# Antibody Fv variants against a Lysinibacillus adenosylcobinamide kinase

Target, the bifunctional adenosylcobinamide kinase/adenosylcobinamide-phosphate guanylyltransferase of an unclassified Lysinibacillus (possibly one domain of it): MHVFIGGAYNGKTAYVTQLLEEQEVAVMNGVIPEVAPACDALIIKNLEHWLIKQNLEEDEVIVKNILTNLKILEEGCQLYIIVTDMGRGVVPMEKQTRLLRDTCGRLYQALFAEAKQVDRIWYGIAERIK

Starting Fv, with heavy (HC) and light (LC) chains each numbered sequentially: VH: QVQLQHSGGGLEQPGGSLRISCAASGFPVLLENMSWVRQAPGKGLQWVSTIIDLSGTTHYADSVRGRFTVSRDTSKNMVYLQMNSLRVEDTALYYCVKMNDETAFWGQGTLVTVSS VL: DIQMTQSPATLSVSPGETVTLSCRASQSINNFIAWYRHKAGQAPMILVSGLVGRISGAPARFSGSGYGTEFTLTITSLQSEDFAVYYCLQQYSDRFTFGQGTKVEVK

All structures and binding effects described here were inferred by computation, not observed in experiments.

Variant 1. HC M99D/E102H scored below the starting sequence, which remained the parent. In CDR-H3, the backbone of HC Met99 had hydrogen-bonded to Tyr9 in a target loop, while HC Glu102 had packed against target Thr13 and formed a salt bridge with target Lys45. The variant could not be placed reliably. Losing the charge pair may have hurt, but the replacements were not tested separately.

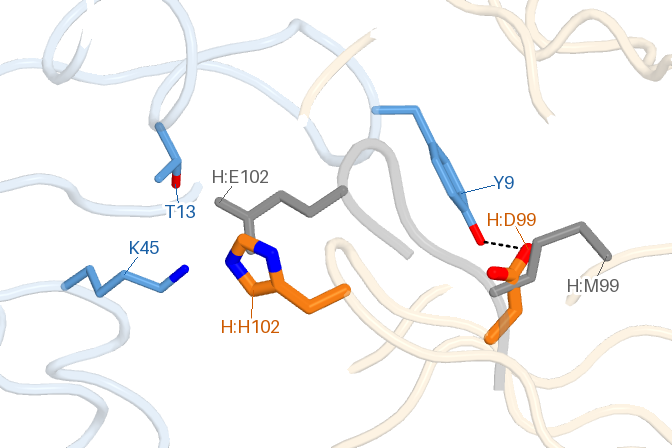
HC M99D/E102H near target Tyr9, Thr13 and Lys45, with old side chains in gray, new ones in orange and target residues in blue. Dashes in these pictures mark polar contacts in a single prediction; some don't hold up in repeat predictions, and the text doesn't count them.

Variant 2. HC N100Y was predicted to bind more weakly than the parent sequence. HC Asn100, in CDR-H3, had only grazed target Tyr9, and the tyrosine left the binding mode uncertain. With so little contact to lose, one possible explanation was that a rigid aromatic ring did not fit here.

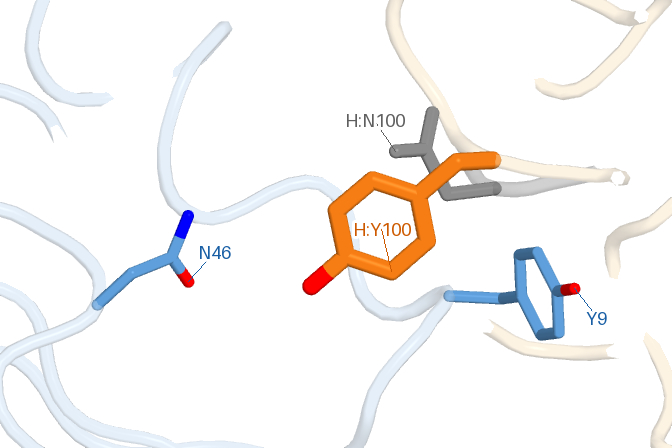
HC N100Y with target Tyr9 and Asn46.

Variant 3. HC S55T/D101N was expected to be a weaker binder than the parent sequence. HC Ser55 in CDR-H2 had barely reached target Met86 and Val90. HC Asp101 in CDR-H3 had packed on target Tyr9 and hydrogen-bonded to the backbone of target Asn10 and Gly11. No dependable complex emerged. A carboxylate accepts hydrogen bonds from backbone NH groups better than an amide does, making HC D101N the likelier, though unproven, cause.

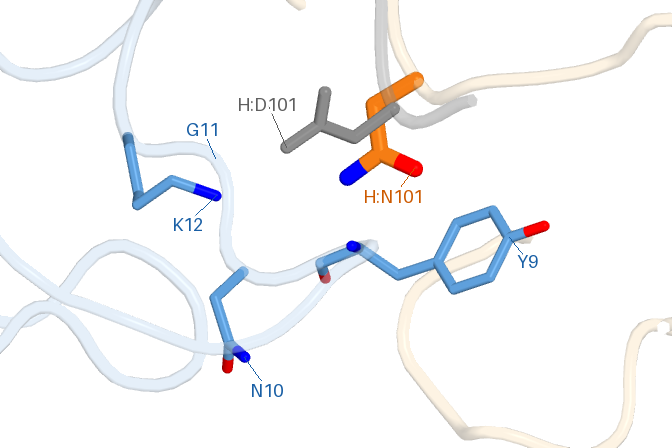
HC D101N with target Tyr9, Asn10, Gly11 and Lys12.

Variant 4. HC E32Q/N33S/I52V with LC N30G scored below the parent sequence. HC Asn33 (CDR-H1) and HC Ile52 (CDR-H2) had both packed on target Tyr9, the asparagine also forming a hydrogen bond. HC Glu32 and LC Asn30 had lightly touched target His49 and Tyr123, respectively. Shortening the side chains around target Tyr9 may have loosened its seat, though the model was too uncertain to show this.

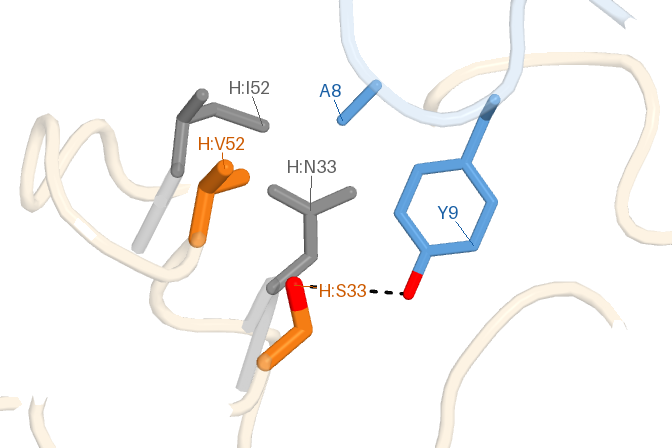
HC N33S/I52V with target Ala8 and Tyr9.

Variant 5. HC P28E/D53I with LC Q91M/F96Y was predicted to bind more weakly than the parent sequence. Only LC Phe96 in CDR-L3 had made a substantial contact, packing on target Tyr9. LC Gln91 had brushed the same ring, HC Pro28 had skimmed target His49 and Ile52, and HC Asp53 had lain near target Ala8 and Thr84. Without a trustworthy structure, no single replacement could be blamed.

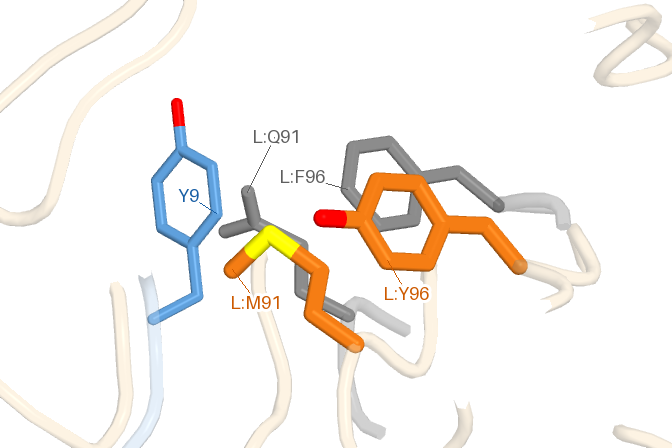
LC Q91M/F96Y with target Tyr9.

Variant 6. HC N100K with LC S93L scored far above the parent sequence and took its place. LC Ser93 in CDR-L3 had lacked any steady contact, whereas the leucine packed on target Trp122 and Tyr123 and hydrogen-bonded to the latter through its backbone. HC Lys100 traded a slight contact with target Tyr9 for equally slight ones with target Asn46, Glu48 and His49.

The Fv also shifted. HC Leu31 gained packing on target Ile52, HC Leu54 on target Arg101 and LC Phe32 on target Tyr9, while HC Asn33 and Met99 lost their hydrogen bonds to that tyrosine, and HC Asn33 its packing too. Leucine covering an aromatic patch was the most plausible source of the gain, although neither replacement was tried alone.

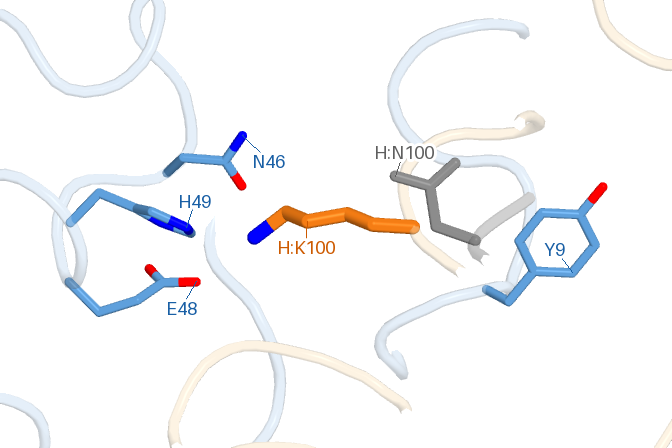
HC N100K with target Tyr9, Asn46, Glu48 and His49.

Variant 7. LC L51M was expected to be a weaker binder than the new parent sequence. LC Leu51 in CDR-L2 had packed on target Tyr9, but the methionine only brushed target Gly11 and Ala14. Both side chains are hydrophobic, so the compact, branched shape of leucine probably mattered.

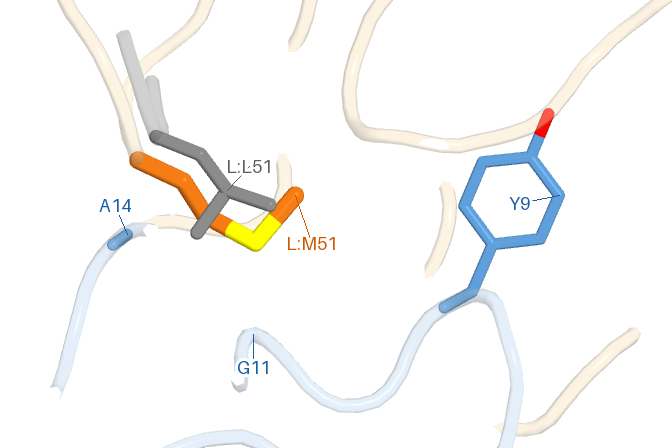
LC L51M with target Tyr9, Gly11 and Ala14.

Variant 8. LC Q91K/L93S scored far below the parent sequence. In the shifted arrangement, LC Gln91 had packed on target Tyr9 and hydrogen-bonded to it, while LC Leu93 had covered target Trp122 and Tyr123. The variant found no convincing placement. Either the new charge beside target Tyr9 or the lost hydrophobic cover could have been responsible.

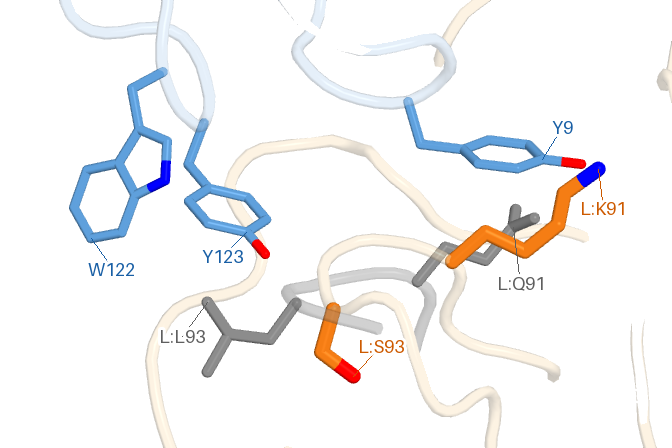
LC Q91K/L93S with target Tyr9, Trp122 and Tyr123.

Variant 9. HC L30I/D101E with LC N30K/L93S was predicted to bind far more weakly than the parent sequence. HC Leu30 had packed on target Thr97, and HC Asp101 now had a salt bridge to target Lys45 and a hydrogen bond to target Asn46. LC Asn30 had hydrogen-bonded to the backbone of target Tyr123, beside the LC Leu93 contact. Every replacement thus altered an engaged residue, and the resulting model was too unreliable to separate their effects.

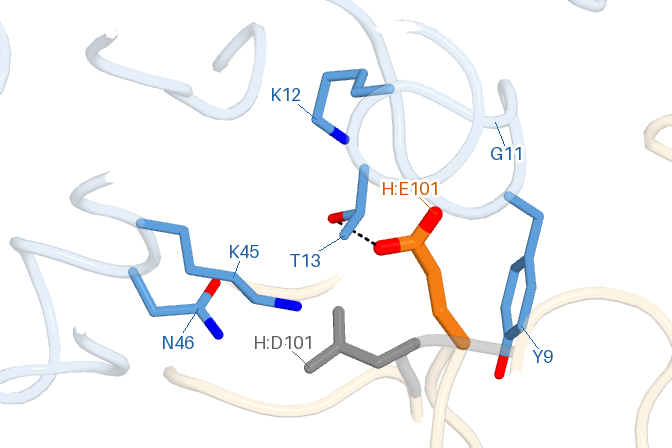
HC D101E with target Tyr9, Gly11, Lys12, Thr13, Lys45 and Asn46.

Variant 10. HC E102I with LC L93F was expected to be a much weaker binder than the parent sequence. HC Glu102 had retained only marginal contacts with target Tyr9, Thr13 and Ala14, while LC Leu93 had rested on target Trp122 and Tyr123. The complex could not be modelled with confidence. Phenylalanine may have been the wrong shape for that patch, but the loss of the HC charge could also have contributed.

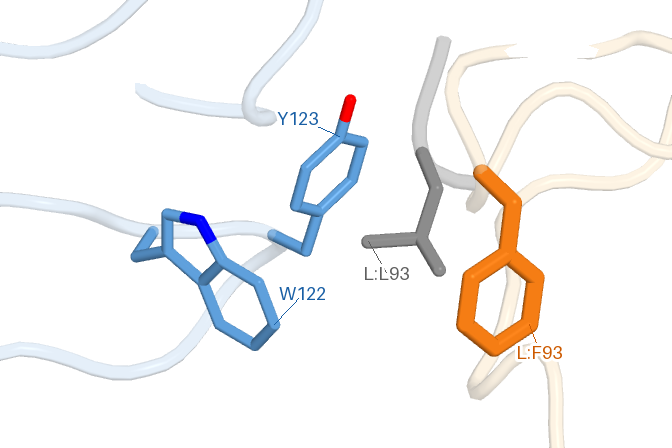
LC L93F laid onto the parent's pose, with target Trp122 and Tyr123.

Variant 11. HC L31N with LC L51S scored far below the parent sequence. HC Leu31 in CDR-H1 had packed along a target helix at Glu48, His49 and Ile52, and LC Leu51 had packed on target Tyr9. No clear binding mode remained. Both leucines gave way to polar residues, which presumably stripped hydrophobic contact from separate parts of the interface.

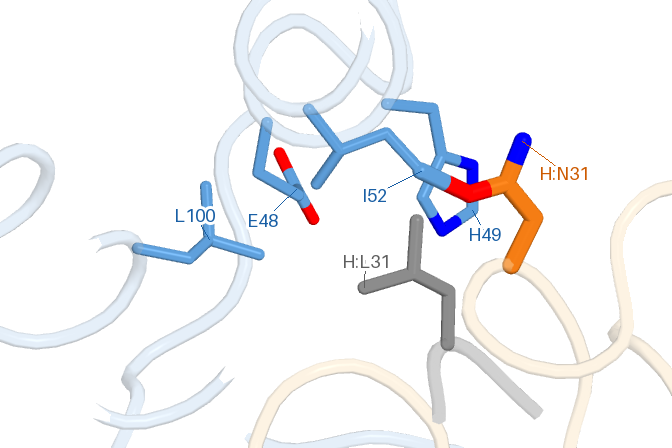
HC L31N with target Glu48, His49, Ile52 and Leu100.

Variant 12. HC N33L was predicted to bind more tightly and became the parent sequence. Asparagine and leucine alike barely reached target Ala8 and Tyr9, so direct contacts did not explain the gain. Elsewhere, HC Ser55 began to pack on target Met86. Since HC Asn33 had already lost its hydrogen bond to the target, a nonpolar residue may have suited the spot better.

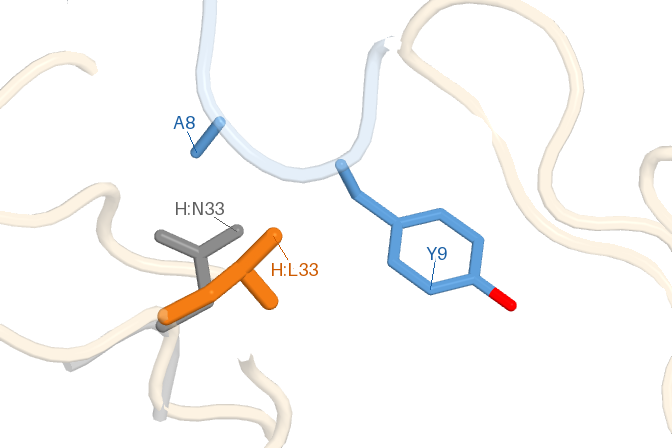
HC N33L with target Ala8 and Tyr9.

Variant 13. HC L33I/S55W/K100Q with LC Y92V scored far below the parent sequence. HC Ser55 had packed on target Met86 and shared a backbone-to-backbone hydrogen bond with target Val90, and LC Tyr92 had packed on target Tyr123. HC Leu33 and Lys100 had made only faint contacts. The variant's position was poorly defined. Tryptophan may have crowded the close backbone approach, and valine may have been too short to replace the tyrosine ring.

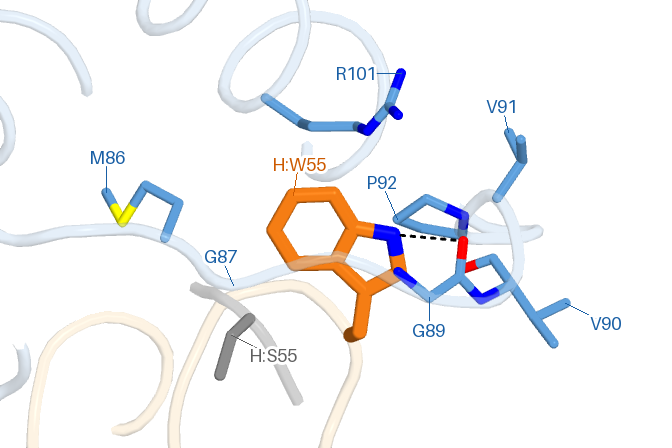
HC S55W with target Met86, Gly87, Gly89, Val90, Val91, Pro92 and Arg101.

Variant 14. HC L33P/M99L/K100N with LC Q91L was expected to be a stronger binder and was carried forward as the parent sequence. HC Pro33 packed on target Tyr9, which the leucine had only grazed. HC Leu99 made a backbone hydrogen bond to it, where the methionine had lacked steady contact. HC Asn100 and LC Leu91 touched it lightly, so the packing and hydrogen bond of LC Gln91 were given up.

HC Ile52 also regained packing on target Tyr9, HC Asp101 hydrogen-bonded to the backbone of target Gly11, and LC Leu51 packed on target Ala14. Together the replacements appeared to seat this target loop better, though none could be credited alone. The return to asparagine suggested that HC Lys100 was dispensable.

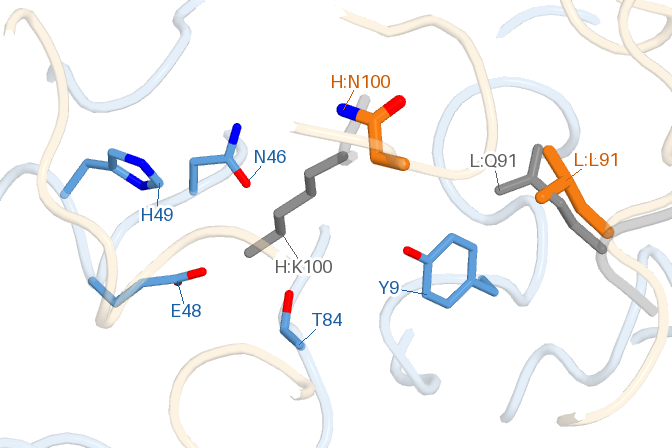
LC Q91L and HC K100N with target Tyr9, Asn46, Glu48, His49 and Thr84.

Variant 15. HC D101S with LC L91I was predicted to bind much more weakly than the parent sequence. HC Asp101 had packed on target Tyr9 and hydrogen-bonded to the backbone of target Asn10 and Gly11, whereas the serine barely reached target Ala8 and Tyr9. LC Ile91 kept only a light touch on target Tyr123. New polar contacts, from HC Glu102 to target Thr13 and Lys45 and from the LC Asp94 backbone to target Tyr123, did not compensate. The lost carboxylate was the likeliest cause.

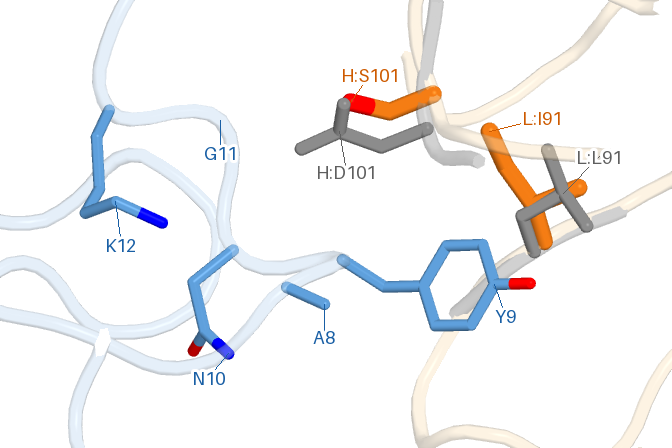
HC D101S and LC L91I with target Ala8, Tyr9, Asn10, Gly11 and Lys12.

Variant 16. HC L31N/E32L/N100F with LC F96M scored far below the parent sequence. HC Leu31 had packed on target Glu48, His49 and Ile52, and HC Glu32 had hydrogen-bonded to that histidine. LC Phe96 had packed on target Tyr9, which HC Asn100 only brushed. No credible pose was obtained. Swapping the polar and nonpolar character of the neighboring CDR-H1 residues may have mismatched the helix, although the other replacements could also have hurt.

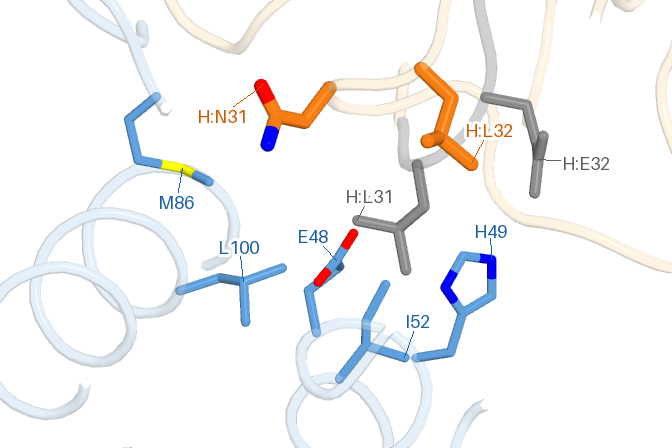
HC L31N/E32L laid onto the parent's pose, with target Glu48, His49, Ile52, Met86 and Leu100.

Variant 17. LC L93I/F96L was expected to be a weaker binder than the parent sequence. LC Ile93 kept none of the leucine's steady contacts with target Trp122 and Tyr123, and LC Leu96 only skimmed target Tyr9, where phenylalanine had packed. HC Pro33, Leu54 and Ser55 gained contacts with target Ala8, Met86 and Gly89, respectively, without making up the difference. Shape, as well as hydrophobicity, appeared to matter in CDR-L3.

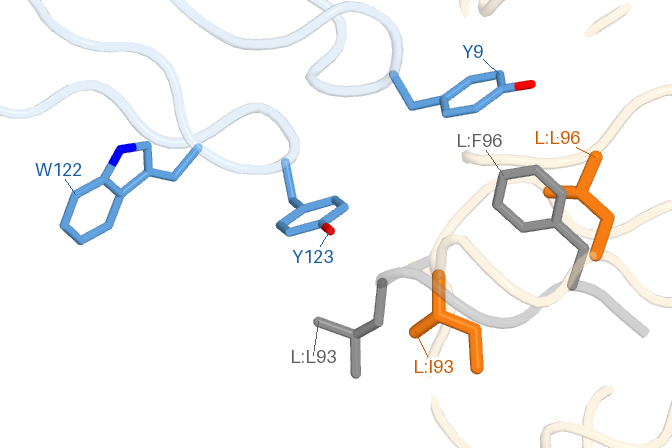
LC L93I/F96L with target Tyr9, Trp122 and Tyr123.

The best design was variant 14, which differed from the start by HC N33P/M99L and LC Q91L/S93L. Its interface was modelled with confidence, and it was predicted to bind far more tightly than the starting Fv.

Final sequence: VH: QVQLQHSGGGLEQPGGSLRISCAASGFPVLLEPMSWVRQAPGKGLQWVSTIIDLSGTTHYADSVRGRFTVSRDTSKNMVYLQMNSLRVEDTALYYCVKLNDETAFWGQGTLVTVSS VL: DIQMTQSPATLSVSPGETVTLSCRASQSINNFIAWYRHKAGQAPMILVSGLVGRISGAPARFSGSGYGTEFTLTITSLQSEDFAVYYCLQLYLDRFTFGQGTKVEVK

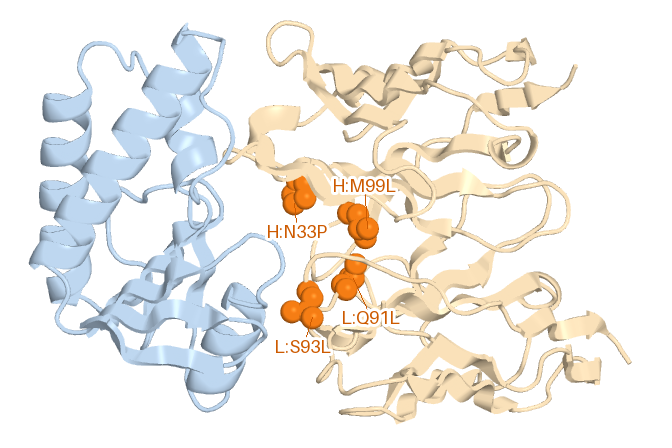
The whole final complex, with the target in pale blue, the binder in pale orange and side chains differing from the start as orange spheres.

The predictions favored a binder built around target Tyr9. HC Pro33, HC Ile52 and LC Phe96 supplied nonpolar packing against it, and HC Leu99 added a backbone hydrogen bond. The adjoining backbone at target Asn10 and Gly11 was best served by the short carboxylate of HC Asp101, with LC Phe32 packing alongside and LC Leu51 resting on target Ala14.

At target Trp122 and Tyr123, the predictions favored leucine at LC 93, supported by the aromatic LC Tyr92 and Phe32 and a hydrogen bond from LC Asn30. The target helix bearing Glu48, His49 and Ile52 took hydrophobic contact from HC Pro28 and Leu31 and a hydrogen bond from HC Glu32. HC Leu54 covered target Met86, Leu100 and Arg101, beside a small HC Ser55 whose backbone paired with target Val90.

The predictions disfavored an aromatic residue at HC 100 and methionine at LC 51, each tested alone. They also went against replacing HC Asp101, LC Leu93 or LC Phe96, even conservatively, and against making HC 31 polar or HC 55 bulky, though that evidence came only from combined replacements. One possible liability remained untested: framework HC Asp73 lay close to the like-charged target Glu94, to which HC Thr74 hydrogen-bonded.